User: The target is DNA ligase from Streptomyces, possibly a single domain of it: MVKPGRSPYPFGGRTLWRKIRHADTTDTKVVGFVGARRRPRRLALLPDTESRPRLSAPLDAALAARIGALLADAPTTGDHRTETGETYTALATELVVEVLAGTGRHGTLTVVRAR

The starting minibinder is: SAYAFQIENAIDGMRKVYRRMKGRDKRELNRLIREYRDIRRRRGSEEELRRAFRRFMSLFRRVRAAERERRRRAGLQ

Predicted complex (target, then binder):
Amino acid sequence: MVKPGRSPYPFGGRTLWRKIRHADTTDTKVVGFVGARRRPRRLALLPDTESRPRLSAPLDAALAARIGALLADAPTTGDHRTETGETYTALATELVVEVLAGTGRHGTLTVVRAR
Amino acid sequence: SAYAFQIENAIDGMRKVYRRMKGRDKRELNRLIREYRDIRRRRGSEEELRRAFRRFMSLFRRVRAAERERRRRAGLQ
Repeated sequence: MVKPGRSPYPFGGRTLWRKIRHADTTDTKVVGFVGARRRPRRLALLPDTESRPRLSAPLDAALAARIGALLADAPTTGDHRTETGETYTALATELVVEVLAGTGRHGTLTVVRAR
Repeated sequence: SAYAFQIENAIDGMRKVYRRMKGRDKRELNRLIREYRDIRRRRGSEEELRRAFRRFMSLFRRVRAAERERRRRAGLQ
């Protein structure tokens, strides 16, 4: 359970959260979102090593709410599709998130925190 | 670059309403596009793209605000 004033435990395990917090991450720019702007289900991300956006894994609720607050004033720039055909809302923002490193093109983009 | 990606999306968005844009905003958009193209041609720095991005976003917000106001005054929703 999440405790006030401390790190959240969205999956009920402090051990998993500690592993994520100390894992290698890569800074990745946000270019869009899926779902509600206030609590996005996923982000559209454009890693420096790629030319096309990919969607993140689903965001946990606390992270989604925090990211939604950070995106509140970012203007949307239309609906777009990923290479796999998934639709997302593009937006213009300087927001950067940290994703777990080392996943290659088949890997899941897991967002661990917003910068 | 994500800045380049977002700039191009903003250009596309303004293209859809270009005929309705004020002349001053049309001229600024054309200026910004020329500067952006120059940055890309010479493979300019990420910081140059970031500065261009911020200018495009400032214009884009203004263009969207004007479009919303025009729709409201015309009774469109």

All structures and changes in binding here are computed predictions, not laboratory measurements.

Is the Q6K variant a better binder than the starting design?

Expert: No, it is predicted to be far poorer. Q6, in the binder's first helix, hydrogen-bonds to the backbone of target V30, L91 and T93 and rests against V31 and A92. With lysine, no reliable complex emerges, perhaps because a charge is costly in this partly nonpolar site.

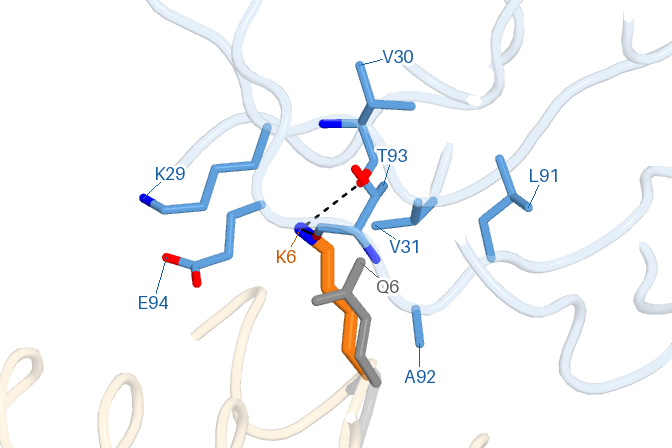
Q6K beside target V30, V31, L91, A92 and T93, with the old side chain gray, the new one orange and target residues blue. These views use one predicted model apiece and draw its polar contacts as dashes; the text goes by what most predictions agree on, which may be fewer bonds.

User: Is it true, as my colleague thinks, that R54E binds more poorly?

Expert: Yes, predicted binding is much weaker. R54, in the binder's third helix, forms a salt bridge with target E94. Glutamate probably turns that attraction into repulsion, and the binder can no longer be placed with confidence.

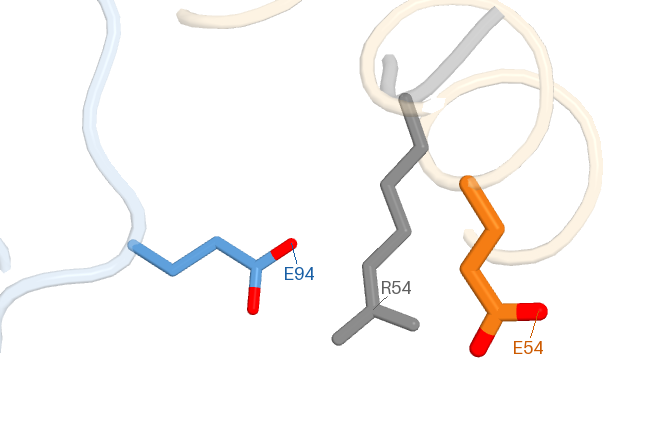
R54E with target E94.

User: Would the binder bind better or worse after F60Y?

Expert: Better, by prediction. Tyrosine keeps this third-helix ring against target P75 and T77 and adds a hydrogen bond to the T76 backbone, so its hydroxyl likely explains the gain. Elsewhere, binder N9 meets target H80, while binder R64 loses its packing against P75. This variant becomes the parent sequence, the best so far and the base for further mutations.

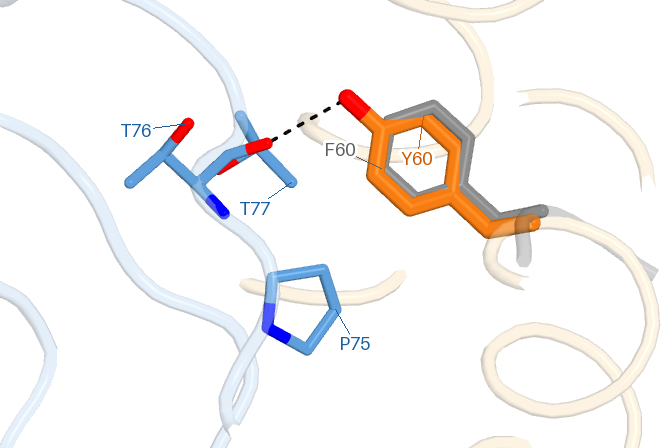
F60Y with target P75, T76 and T77.

User: Were the binder to carry N9A/Y60W, how would it fare?

Expert: Likely far worse than the parent sequence, with no dependable binding geometry. Alanine shortens the first-helix side chain that meets target H80, while tryptophan is bulkier than tyrosine and lacks a hydroxyl to offer target T76. Either mutation could be responsible.

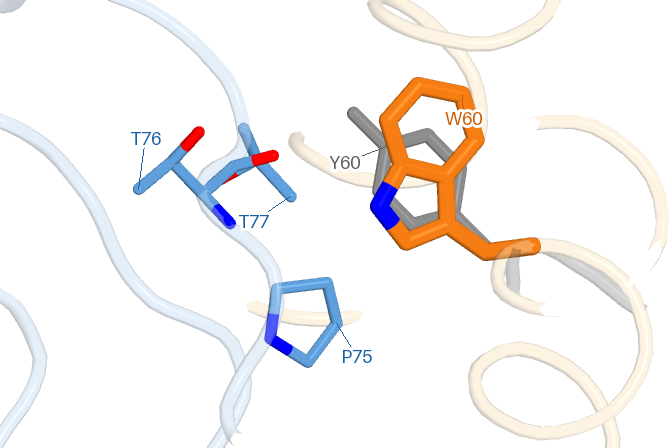
Y60W laid onto the parent sequence's pose, with target P75, T76 and T77.

User: Is binding preserved, improved or reduced following F5S?

Expert: Sharply reduced, in the prediction. F5 in the first helix lies against target V31, L46 and P53. Small, polar serine presumably cannot cover this hydrophobic patch, and the binder's placement becomes uncertain.

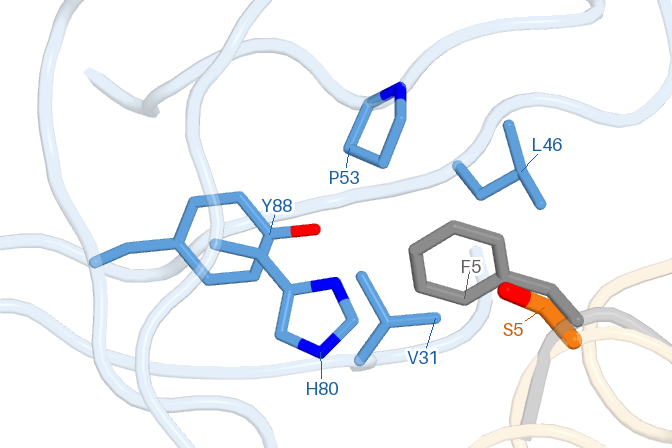
F5S with target V31, L46 and P53.

User: Tell me whether Y60H gains or loses affinity.

Expert: It loses much of its predicted affinity, and no convincing complex forms. Histidine's smaller, more polar ring may be unable to match tyrosine in both covering target P75 and T77 and reaching the T76 backbone.

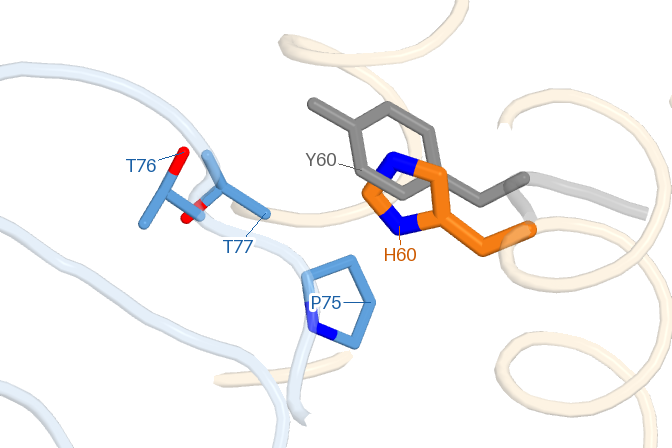
Y60H with target P75, T76 and T77.

User: Is A10T/R54N a better binder than the parent sequence?

Expert: No, it is expected to be much poorer, with no trustworthy pose. Binder A10, in the first helix, only grazes target T77, whereas R54 pairs with target E94. Losing that salt bridge is a plausible cause, consistent with R54E, but threonine could also contribute.

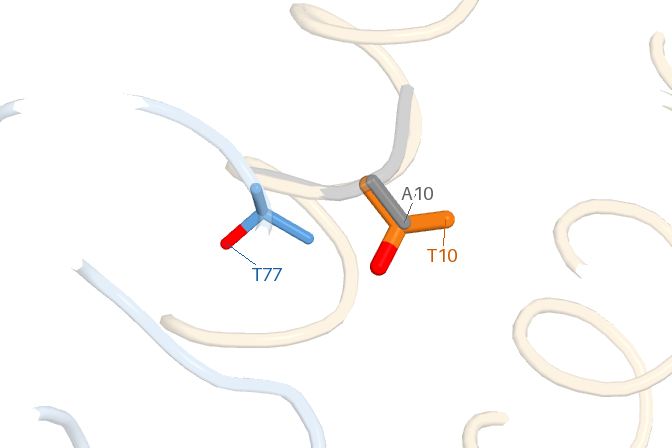
A10T laid onto the parent sequence's pose, with target T77.

User: My colleague thinks A2Y weakens binding. Does it?

Expert: Yes, greatly, according to the prediction. A2 sits near the start of the first helix against target K29 and L46. Tyrosine may be too large for that space, though there is no reliable pose to confirm a clash.

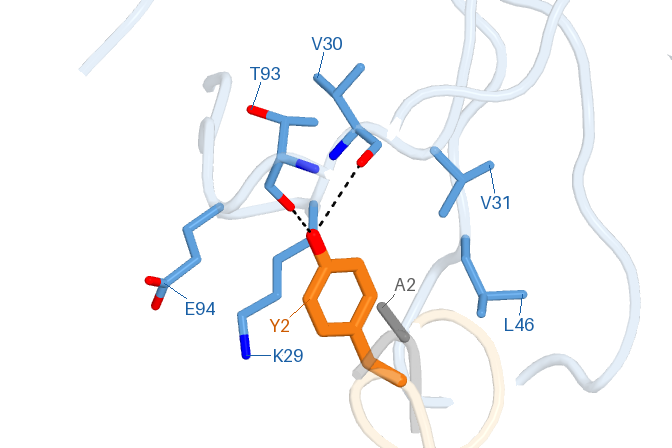
A2Y with target K29, V31 and L46.

User: Would binding be better or worse after Q6M/R61K?

Expert: Better, as modelled. Binder M6 gives up glutamine's backbone hydrogen bonds and lies against target V31, A92 and T93, suggesting that flexible, nonpolar packing can replace them. In the third helix, K61 keeps the contact with target P75 but loses arginine's bond to the D73 backbone, and binder R54 gains packing against target E94. Neither mutation can be credited alone, and both enter the parent sequence.

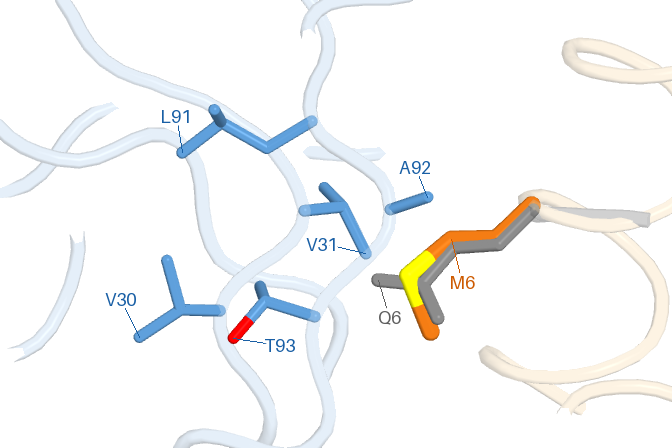
Q6M with target V31, A92 and T93.

User: How would a binder carrying Y3D/F5L fare?

Expert: Likely far worse, with its position on the target unresolved. The first helix loses the Y3 ring against target K29 and the F5 ring against target V31, L46 and P53. Aspartate could in principle pair with lysine, and leucine is still hydrophobic, but together they seem poor substitutes.

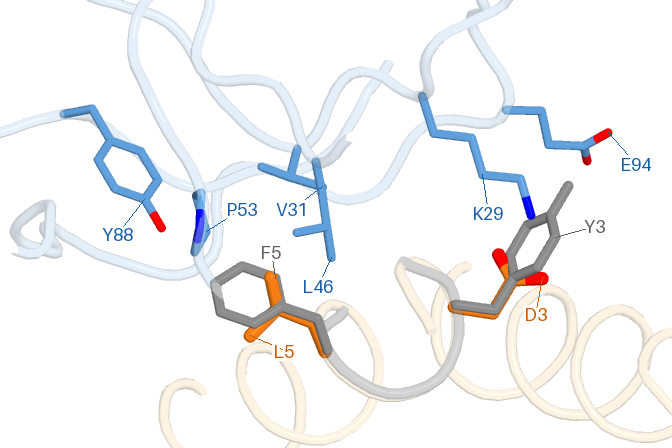
Y3D/F5L with target K29, V31, L46 and P53.

User: Does A66E preserve, improve or reduce binding?

Expert: Predicted binding is preserved. Neither alanine nor glutamate at this third-helix position makes a lasting target contact, which probably explains the tolerance. The parent sequence keeps A66.

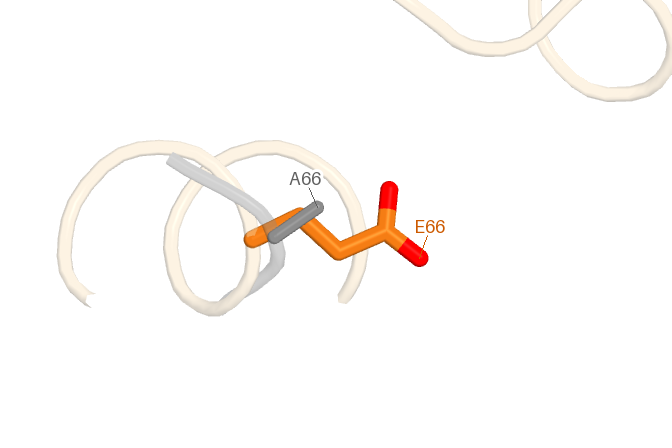
A66E, with no target residue near enough to be drawn.

User: Does A10G/F53P gain or lose affinity?

Expert: It is computed to lose a great deal, leaving no credible complex. Binder A10 only brushes target T77, but F53 in the third helix covers target A92, T93 and E94. Proline removes that ring, and both glycine and proline tend to destabilize helices, so packing and folding may both suffer.

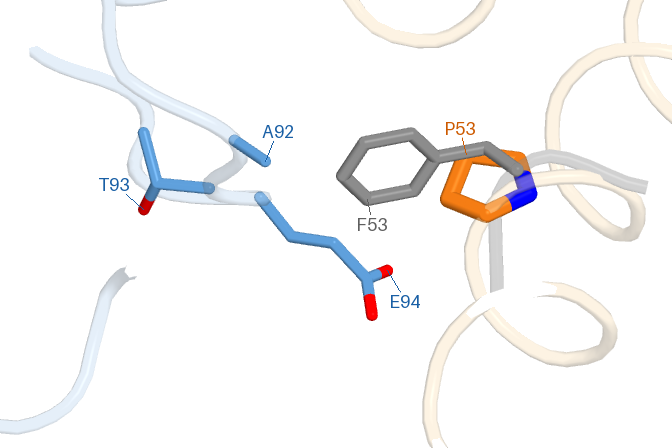
F53P laid onto the parent sequence's pose, with target A92, T93 and E94.

User: Is the R64Q variant a better binder?

Expert: No, it is predicted to be on par with the parent sequence. R64 in the third helix only skims target P75 and T76. Glutamine hydrogen-bonds to the T76 backbone, but the contacts do not explain why that brings no gain. R64 stays.

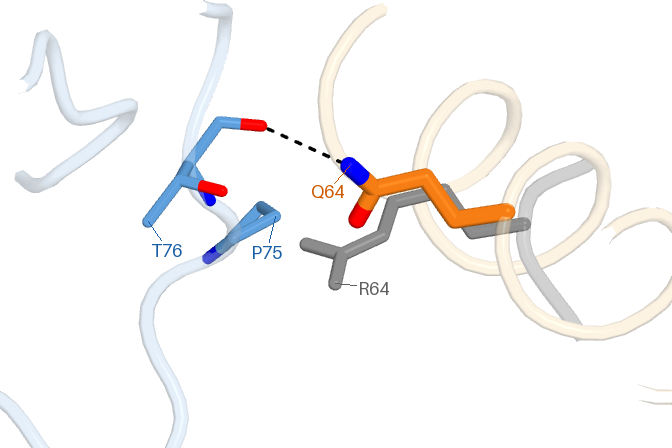
R64Q with target P75 and T76.

User: Does A10M bind more poorly, as my colleague suspects?

Expert: No, it is predicted to bind more strongly. Where alanine hardly reaches target T77, methionine settles against target A92. The longer side chain plausibly extends the nonpolar packing that binder M6 and F53 already make there. A10M joins the parent sequence.

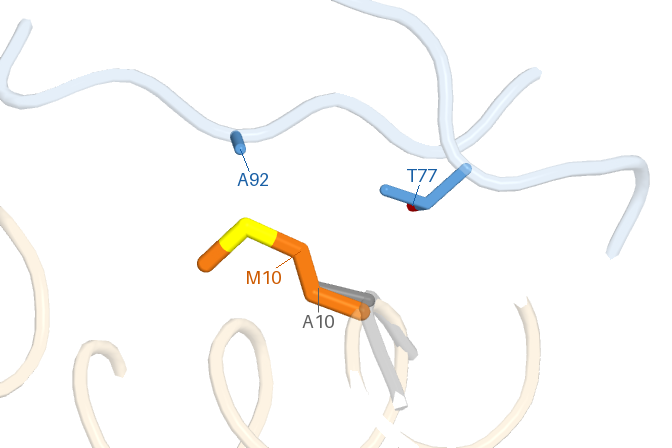
A10M with target T77 and A92.

User: Would the binder do better or worse after M6V?

Expert: Much worse, the prediction suggests. Valine still touches target V31 and A92 but loses methionine's contact with T93. Being hydrophobic seems insufficient here: reach probably matters, and branched valine also suits a helix less well.

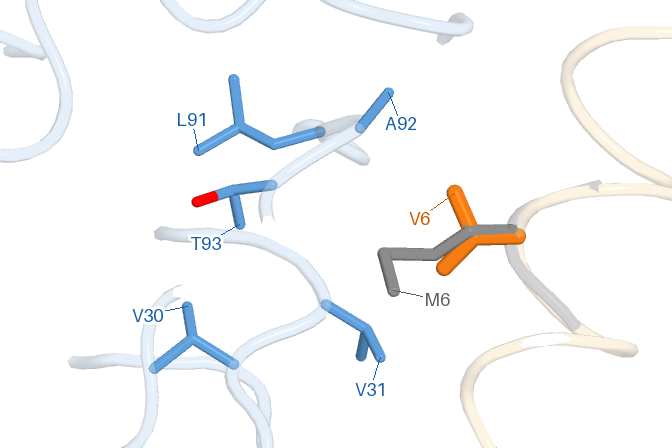
M6V with target V31, A92 and T93.

User: Were the binder to carry A2M/F53Y, how would it compare?

Expert: Likely far worse, with no well-defined binding arrangement. Methionine may crowd target K29 and L46, as suspected for A2Y, while tyrosine adds a hydroxyl to the ring lying on target A92, T93 and E94. Their effects cannot be separated.

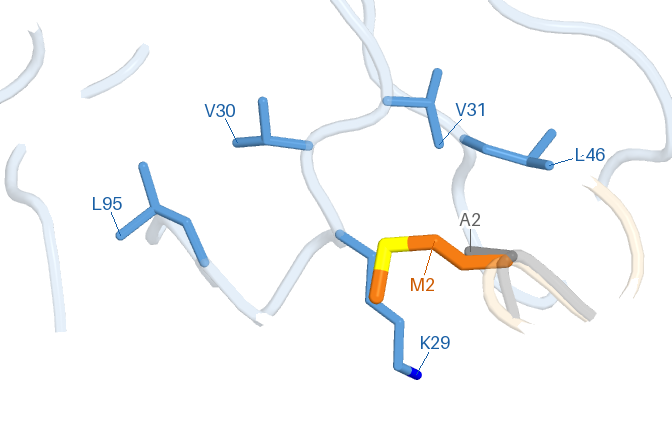
A2M laid onto the parent sequence's pose, with target K29, V31 and L46.

User: Is binding preserved, improved or reduced following F5D?

Expert: Reduced, as modelled. Aspartate keeps contact with target L46 but loses V31 and P53, and binder N9 loses a contact with target T77. A short, charged side chain probably suits this hydrophobic patch poorly. The contacts do not explain why the drop is milder than for F5S, which has a different parent sequence.

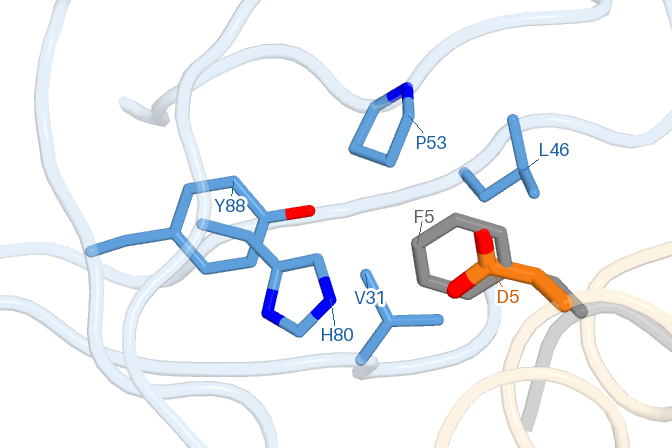
F5D with target V31, L46 and P53.

User: Which design is best overall, and what does this target want from a binder?

Expert: The best carries Q6M/A10M/F60Y/R61K and is predicted to bind far better than the starting design, with a confidently modelled interface: SAYAFMIENMIDGMRKVYRRMKGRDKRELNRLIREYRDIRRRRGSEEELRRAFRRFMSLYKRVRAAERERRRRAGLQ

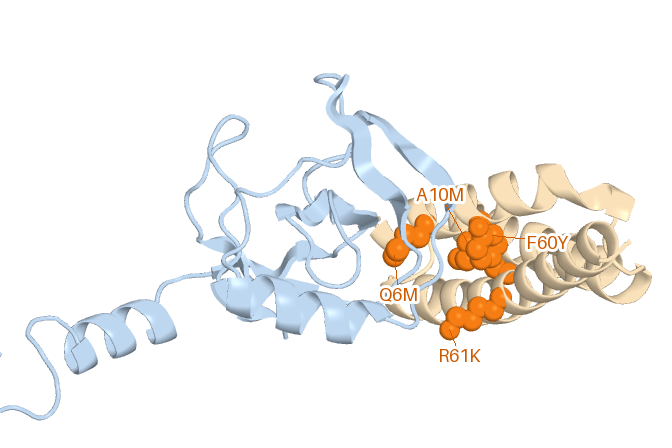
The final complex, with the target pale blue, the binder pale orange and side chains that differ from the start as orange spheres.

In the binder's first helix, the predictions favor a small residue at position 2, phenylalanine at 5 against target V31, L46 and P53, and long, flexible methionines at 6 and 10 around target A92. Binder Y3 rests on target K29 but is never changed alone.

In the third helix, they favor tyrosine at 60, combining ring packing with a bond to the target T76 backbone, and arginine at 54 opposite target E94. The best design also keeps F53 and M57 against target A92, and salt bridges from E46 to target K29 and from R50 to target E94. In its model, K61 and R64 bond to the target backbone at D73 and T76, respectively. The individual worth of these supporting contacts is less clear.

The predictions disfavor bulk at binder position 2, small polar residues at 5, lysine or valine at 6, a negative charge at 54 and histidine at 60. Tryptophan at 60, glycine at 10 and proline or tyrosine at 53 also look risky, though each appears only alongside another mutation.